# Side-chain replacements in a minibinder against bacterial nicotinamidase

This site on bacterial nicotinamidase posed a mixed chemical problem: pairing with an exposed strand edge, covering a hydrophobic helix face and satisfying the polar groups of an adjacent loop. All structures and binding outcomes here were computed, not measured.

Target sequence: MRKALLVVDVQNDFYETGSLPVKGASQINKVINRAMRDPVYTILAGQDWHPSNHMSFAANHRKEPFTPFDNKKGIGPVLWPVHCMQGTPGAEFHPDIESNRFDYIVRKGTHPGVDSYSIFRENDGTNLGTAGLLKALGIEEIDICGLALDYCLKYTVHDALSSGFKIRVIINGTKGVEANEGDVQRTLDEFESAGVELIEK

Starting binder, 84 residues: DDDDEERERRREEEFRRILERLEREAEERRRRRDRDSKEQLAEILEVDDGNLVLLYLDPEGNIIIYNGVDDAMIEEFRELRRRR

The predicted pose of the binder on its target:
């Protein structure tokens, strides 16, 4: 039975030297590459893909990054540094990721007025087509890795469960932001409570 | 309900047909080692009532799903397919 491997946002701007870095992000690359070499997987990558006028960028409001902002329509709860701009090096996949193994790429956050943490849906609920893609491929089981555990992965796991998929998290293939102490562990506890298996590769 | 389930089944079938076409073209380009293909293989798919995505094959052979389709892009896409 074929499974999907979701590889979320392994893009330069989320690594240590990028504009919105996740601490320790580079440590996941070898694990992700090893997972992608397993022939059981159809590989789907999520890619943050923002226009330059994206409303999540603090610069577009003449405000500082990480300023609280919530328009209740898909932007918030904070404004970000400019990141993952369409066609820029920051939006490219990290060079140490064997991205030639990706079978499909889902671009997200492409509309100026709506952000997207989940690769299944924009933050206003707009369907990105990911669930339909996986169902059309006959996939019922998903393993997930990438960035960041307590942001895009958390929301993606929630949407995968809501869409009826069985999902496991490759814990050594992800890193969290840990914006508040304990956020990563709380996220892992939520996964286990929801029936999401944690695995290592 | 049954009508919603049938619409979803039809969307899933259309999605699969589009993916099969894109996958065949990607395989063919890889076999030919043809990086200079002039034909853009792209399709528009409705994923919910009124919600459209673009599926296309990029120059590197990746199948891309992109949800930023608007009416102008739809009309341009339809005109290119009709080109005569």

In the starting model, which served as the first lead, the binder's third strand paired through Ile63 and Ile65 with the backbone of target Ile105 and Arg107. Its first helix covered target Tyr104, Leu133, Ala136 and Leu137, while its first two strands met the loop at target Asn127.

## Glu23Ile/Val47Leu

Our model estimated that these replacements greatly diminished binding, and it gave no reliable pose. Binder Glu23, on the first helix, had hydrogen-bonded to target Tyr104, which an isoleucine side chain cannot do. On the first strand, the larger leucine may also have crowded target Asn127 and Gly129.

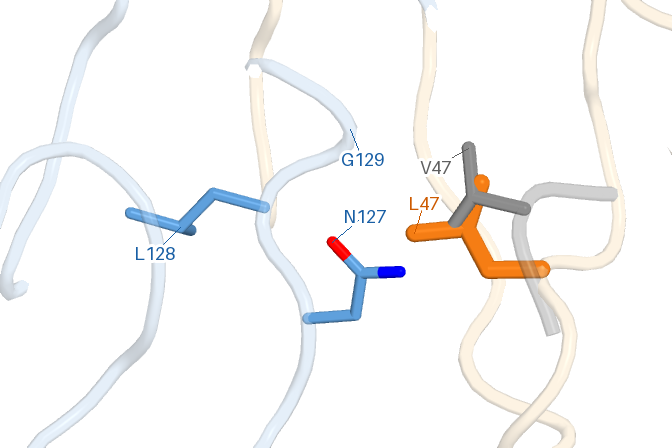
Val47Leu beside target Asn127, Leu128 and Gly129, with the old side chain gray, the new one orange and target residues blue. These views use one predicted model apiece and draw its polar contacts as dashes; only those that persist from model to model count as bonds in the text.

## Val47His/Asp48Asn/Asn67Ile

As I read the prediction, this mutant was a large loss for binding. Binder Val47 and Asp48 had met target Asn127, and third-strand Asn67 had hydrogen-bonded to target Thr110. Disturbing both loop contacts together may have been costly, but the new pose was too uncertain to tell.

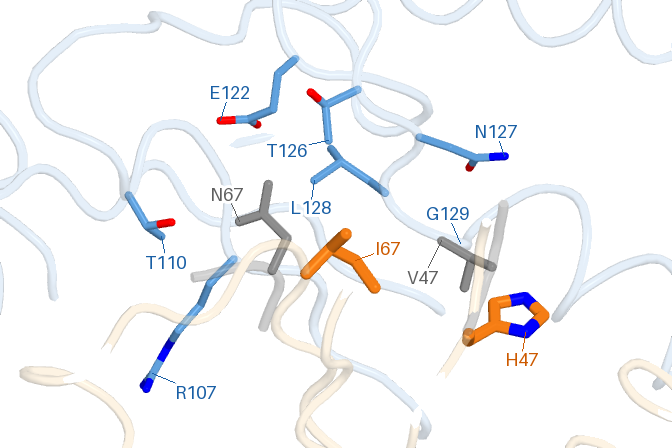
Asn67Ile and Val47His near target Thr110, Asn127, Leu128 and Gly129.

## Glu12Val/Leu19Phe/Ile64Met

In predicted binding, this mutant was far inferior to the current lead and could not be placed reliably. Binder Leu19 had nestled against target Tyr104, Leu133 and Leu137, where phenylalanine was perhaps too bulky. The other replacements, facing target Lys135 and the strand edge, could also have contributed.

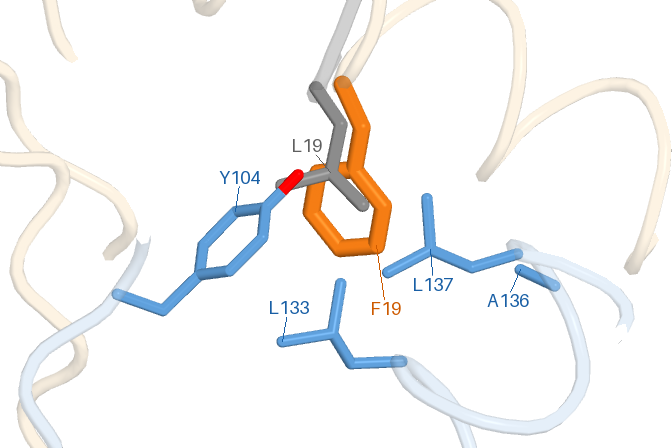
Leu19Phe among target Tyr104, Leu133, Ala136 and Leu137.

## Phe15Leu/Leu19Arg/Glu23Val

With these first-helix replacements, the binder was expected to bind much less tightly. No dependable complex emerged. Arginine plausibly brought an unpaired charge into the hydrophobic patch, while the other changes removed the ring lying over target Gly132 and the hydrogen-bond partner of target Tyr104.

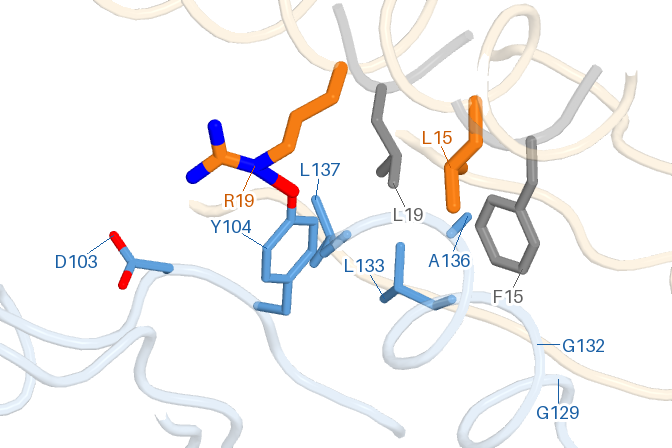
Leu19Arg and Phe15Leu facing target Tyr104, Gly132, Leu133 and Leu137.

## Arg16Trp/Leu19Thr/Val47Tyr

Our model estimated a steep fall in binding and left the pose unresolved. Binder Arg16 had only grazed target Ala136. Large rings there and at position 47 may have fitted poorly, and threonine offered a hydroxyl to the target's nonpolar leucines.

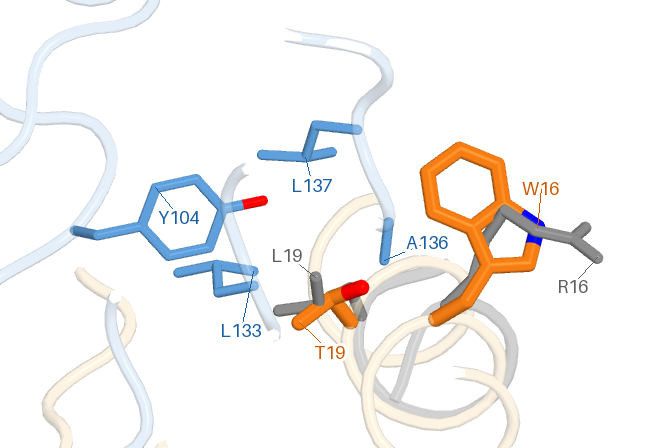
Leu19Thr and Arg16Trp near target Tyr104, Leu133, Ala136 and Leu137.

## Leu19Val/Asn62Thr

I read this pair as a predicted gain, and it became the current lead. Binder Val19 gave up target Tyr104 but still touched Leu133 and Leu137. On the third strand, Thr62 kept asparagine's contact with target Ile105, reached Tyr104 and hydrogen-bonded to the Phe102 backbone. Binder Ile63 also paired with the backbone of target Asp103. Threonine's preference for strands may have extended the pairing, though neither replacement was tested alone.

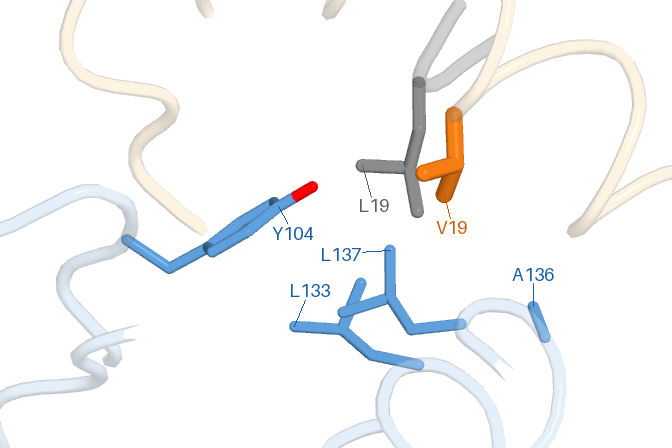
Leu19Val beside target Tyr104, Leu133, Ala136 and Leu137.

## Glu23Ser/Thr62Ile/Ile65Val

This mutant was computed to be superior to the current lead and replaced it. Binder Ser23 preserved the hydrogen bond to target Tyr104 with a shorter, less flexible side chain. Binder Ile62 lost threonine's hydrogen bond but stayed against target Tyr104 and Ile105. Binder Val65 retained the strand pairing and contact with target Val106 while releasing Leu133. Although binder Val19 now reached target Ala136, the contacts did not readily explain the gain.

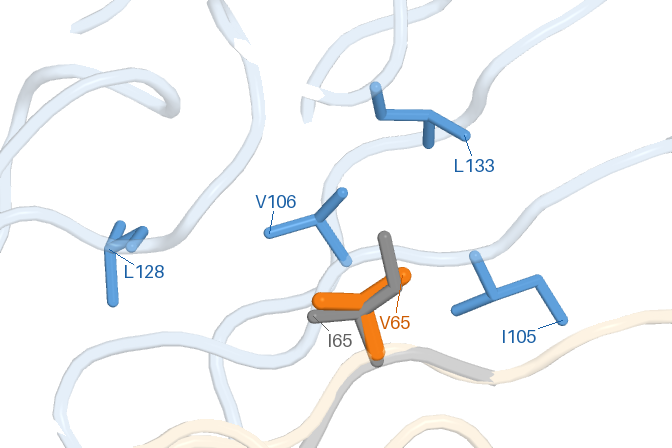
Ile65Val near target Ile105, Val106, Leu128 and Leu133.

## Ile64Val/Val65Thr/Asn67Asp

With these third-strand replacements, much weaker binding was expected. The pose shifted: binder Val64 took over the pairing with target Ile105 and Arg107, leaving Thr65 almost out of contact. Binder Asp67 touched target Thr110 without the former hydrogen bond. The slipped register suggested that polar threonine was a poor partner for target Val106.

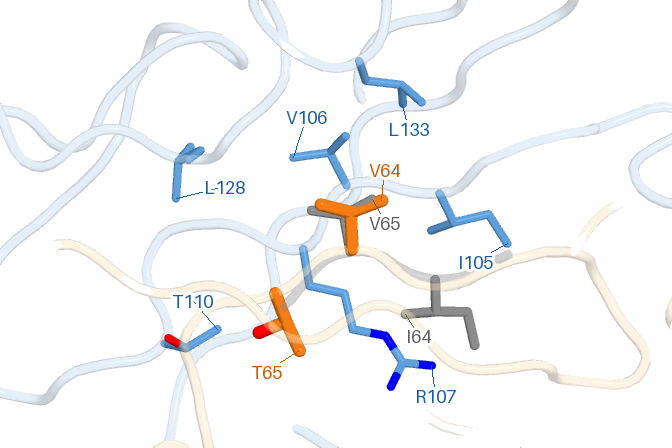
Ile64Val and Val65Thr along target Ile105, Val106 and Arg107.

## Val47Ile/Val65Ser/Tyr66Asp

Our model estimated that this set sharply reduced binding, with no trustworthy arrangement of the chains. Binder Val65 had covered target Val106, and Tyr66 had lain against target Arg107 and Thr110. Small polar replacements probably sacrificed both packing and strand stability. The role of Val47Ile remained unclear.

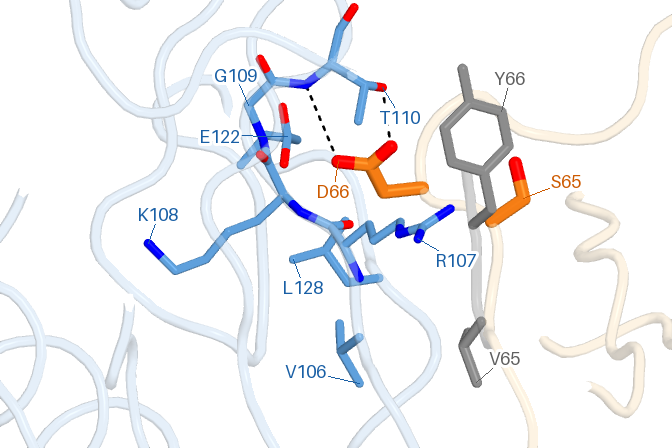
Tyr66Asp and Val65Ser near target Val106, Arg107, Thr110 and Leu128.

## Ile64Tyr/Val65Lys

To my eye, the calculation showed a heavy loss for binding. Yet the strand pairing survived, binder Tyr64 added contact with target Ile105, and Lys65 hydrogen-bonded to the backbone of target Leu128. The cost of burying lysine's charge may have outweighed these additions. Some packing also disappeared, including that of binder Ile62 against target Tyr104.

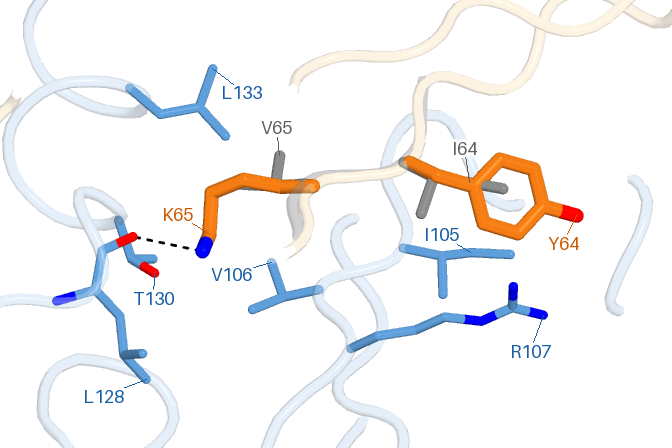
Val65Lys and Ile64Tyr beside target Ile105, Val106, Arg107 and Leu128.

## Val19Tyr/Asn51Leu/Tyr66His

In modelled binding, this mutant fell far below the current lead, and its placement was uncertain. Tyrosine may have overfilled the space beside target Leu133 and Leu137. On the binder's second strand, leucine could not reproduce the hydrogen bond from Asn51 to the backbone of target Asn127, while histidine offered target Arg107 a smaller ring.

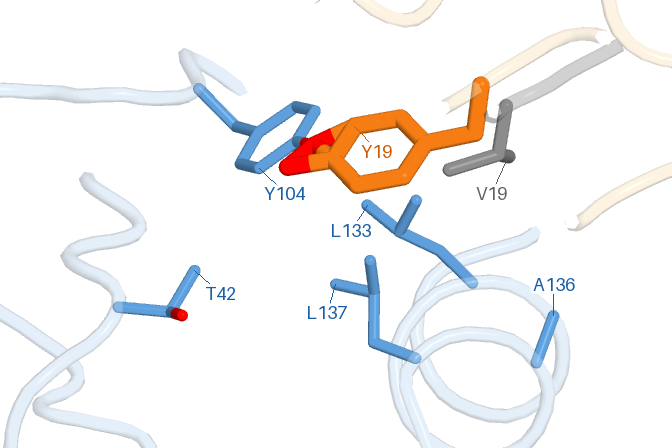
Val19Tyr among target Tyr104, Leu133, Ala136 and Leu137.

## Ser23Tyr/Tyr66Phe

With this pair, the binder was expected to bind less tightly. Binder Tyr23 merely brushed target Tyr104, losing serine's hydrogen bond. Binder Phe66 stayed against target Arg107 but no longer reached Thr110. Either loss could have mattered.

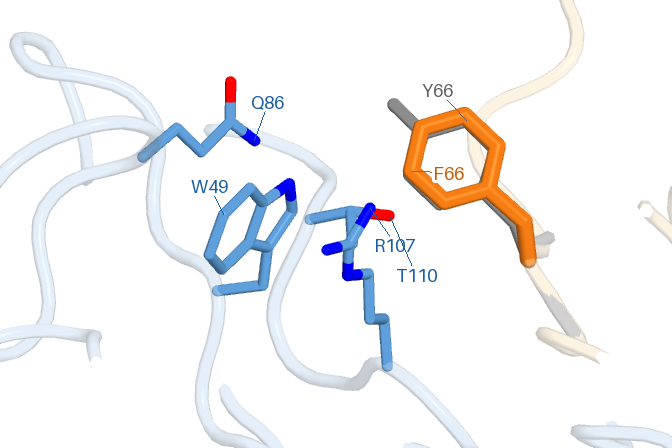
Tyr66Phe near target Trp49, Gln86, Arg107 and Thr110.

## Asp48Glu/Asn67Glu

Our model estimated essentially unchanged binding, so the current lead stayed. Binder Glu48 kept the hydrogen bond to target Asn127 and reached Arg121 for a salt bridge. Binder Glu67 lost the hydrogen bond to target Thr110 and rested against Thr126 and Leu128. These effects may have cancelled, or each may have been small.

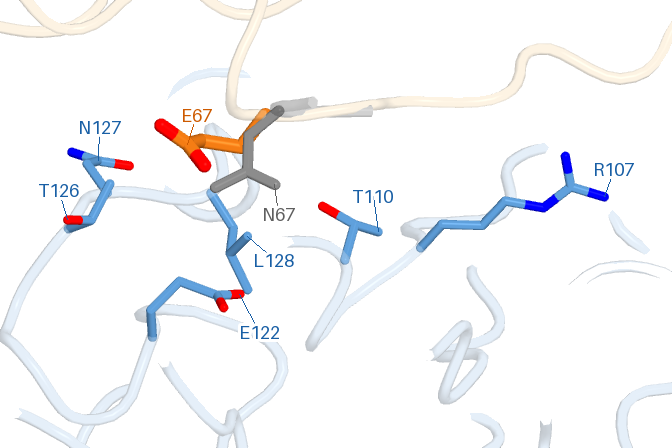
Asn67Glu beside target Thr110, Thr126, Asn127 and Leu128.

## Phe15Tyr/Asn51Gln/Asn67Gly

I saw a predicted gain here, and this mutant became the current lead. Binder Tyr15 kept the ring over target Gly132 and Leu133 and added a hydrogen bond to the Gly129 backbone. Binder Gln51 still bonded to target Asn127, whereas Gly67 largely withdrew from target Thr110 and Leu128. Binder Arg30 and Tyr66 gained hydrogen bonds to the target's Asn100 backbone and Arg107, respectively. Together, the new polar contacts plausibly outweighed those lost.

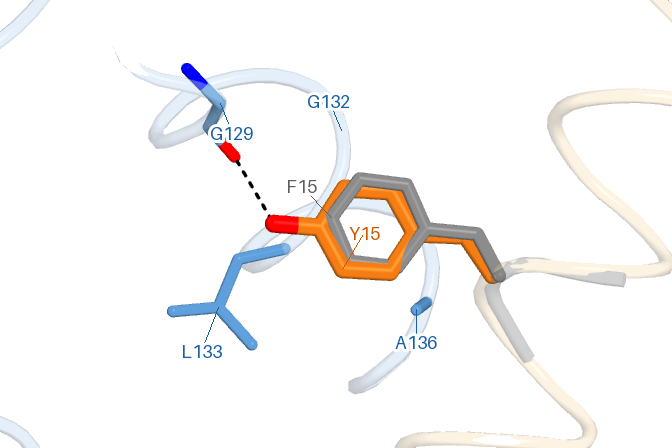
Phe15Tyr facing target Gly129, Gly132, Leu133 and Ala136.

## Glu12Leu/Tyr66Asp/Arg81Val

Predicted binding was inferior to that of the current lead, which was retained. Binder Leu12 gained packing against target Lys135 and Ala136, but Asp66 lost tyrosine's packing and hydrogen bond with target Arg107 despite its complementary charge. Binder Val19 also left target Leu133 and Ala136, and these losses probably dominated. Position 81, on the binder's second helix, made no persistent contact before or after.

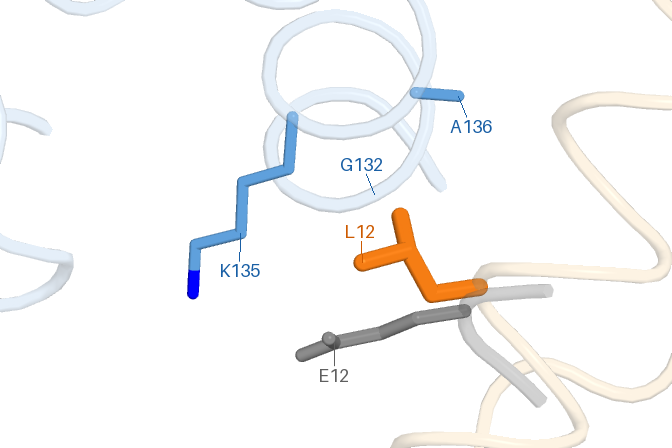
Glu12Leu beside target Gly132, Lys135 and Ala136.

## The resulting design and what the target favored

The best design carried Phe15Tyr/Leu19Val/Glu23Ser/Asn51Gln/Asn62Ile/Ile65Val/Asn67Gly. It was predicted to bind far better than the starting binder, with a confidently modelled interface.

Final sequence: DDDDEERERRREEEYRRIVERLSREAEERRRRRDRDSKEQLAEILEVDDGQLVLLYLDPEGIIIVYGGVDDAMIEEFRELRRRR

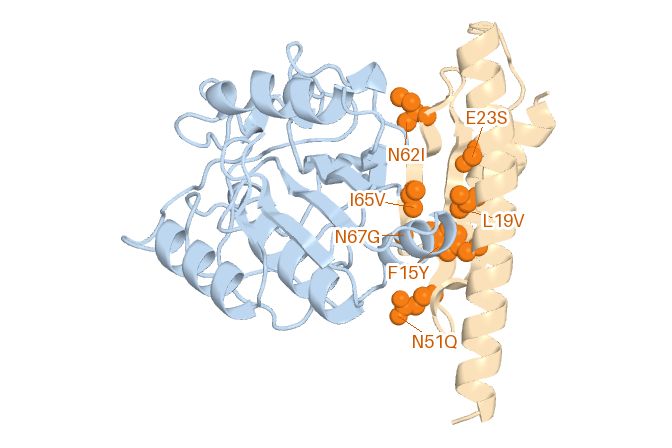
The final complex, with the target pale blue, the binder pale orange and side chains that differ from the start as orange spheres.

Because replacements always came in groups, preferences at single positions remained inferences. The predictions favored a hydrophobic binder strand at positions 62–65, paired with the target's Asp103–Arg107 edge and built from β-branched isoleucine and valine. Tyrosine suited binder position 66, where it could both cover and hydrogen-bond to target Arg107, while position 67 could do without a side chain.

On the binder's helix, they favored tyrosine at 15, compact valine at 19 and a small hydrogen-bonding residue at 23 facing target Tyr104. Around target Asn127, they favored valine at binder position 47 and hydrogen-bond partners at 48 and 51.

The choices to avoid, judging by mutants with weaker predicted binding, were aromatic or polar residues at binder position 19, polar or charged ones at 65, hydrophobic or bulky ones at 23, anything larger than valine at 47, and loss of the tyrosine at 66.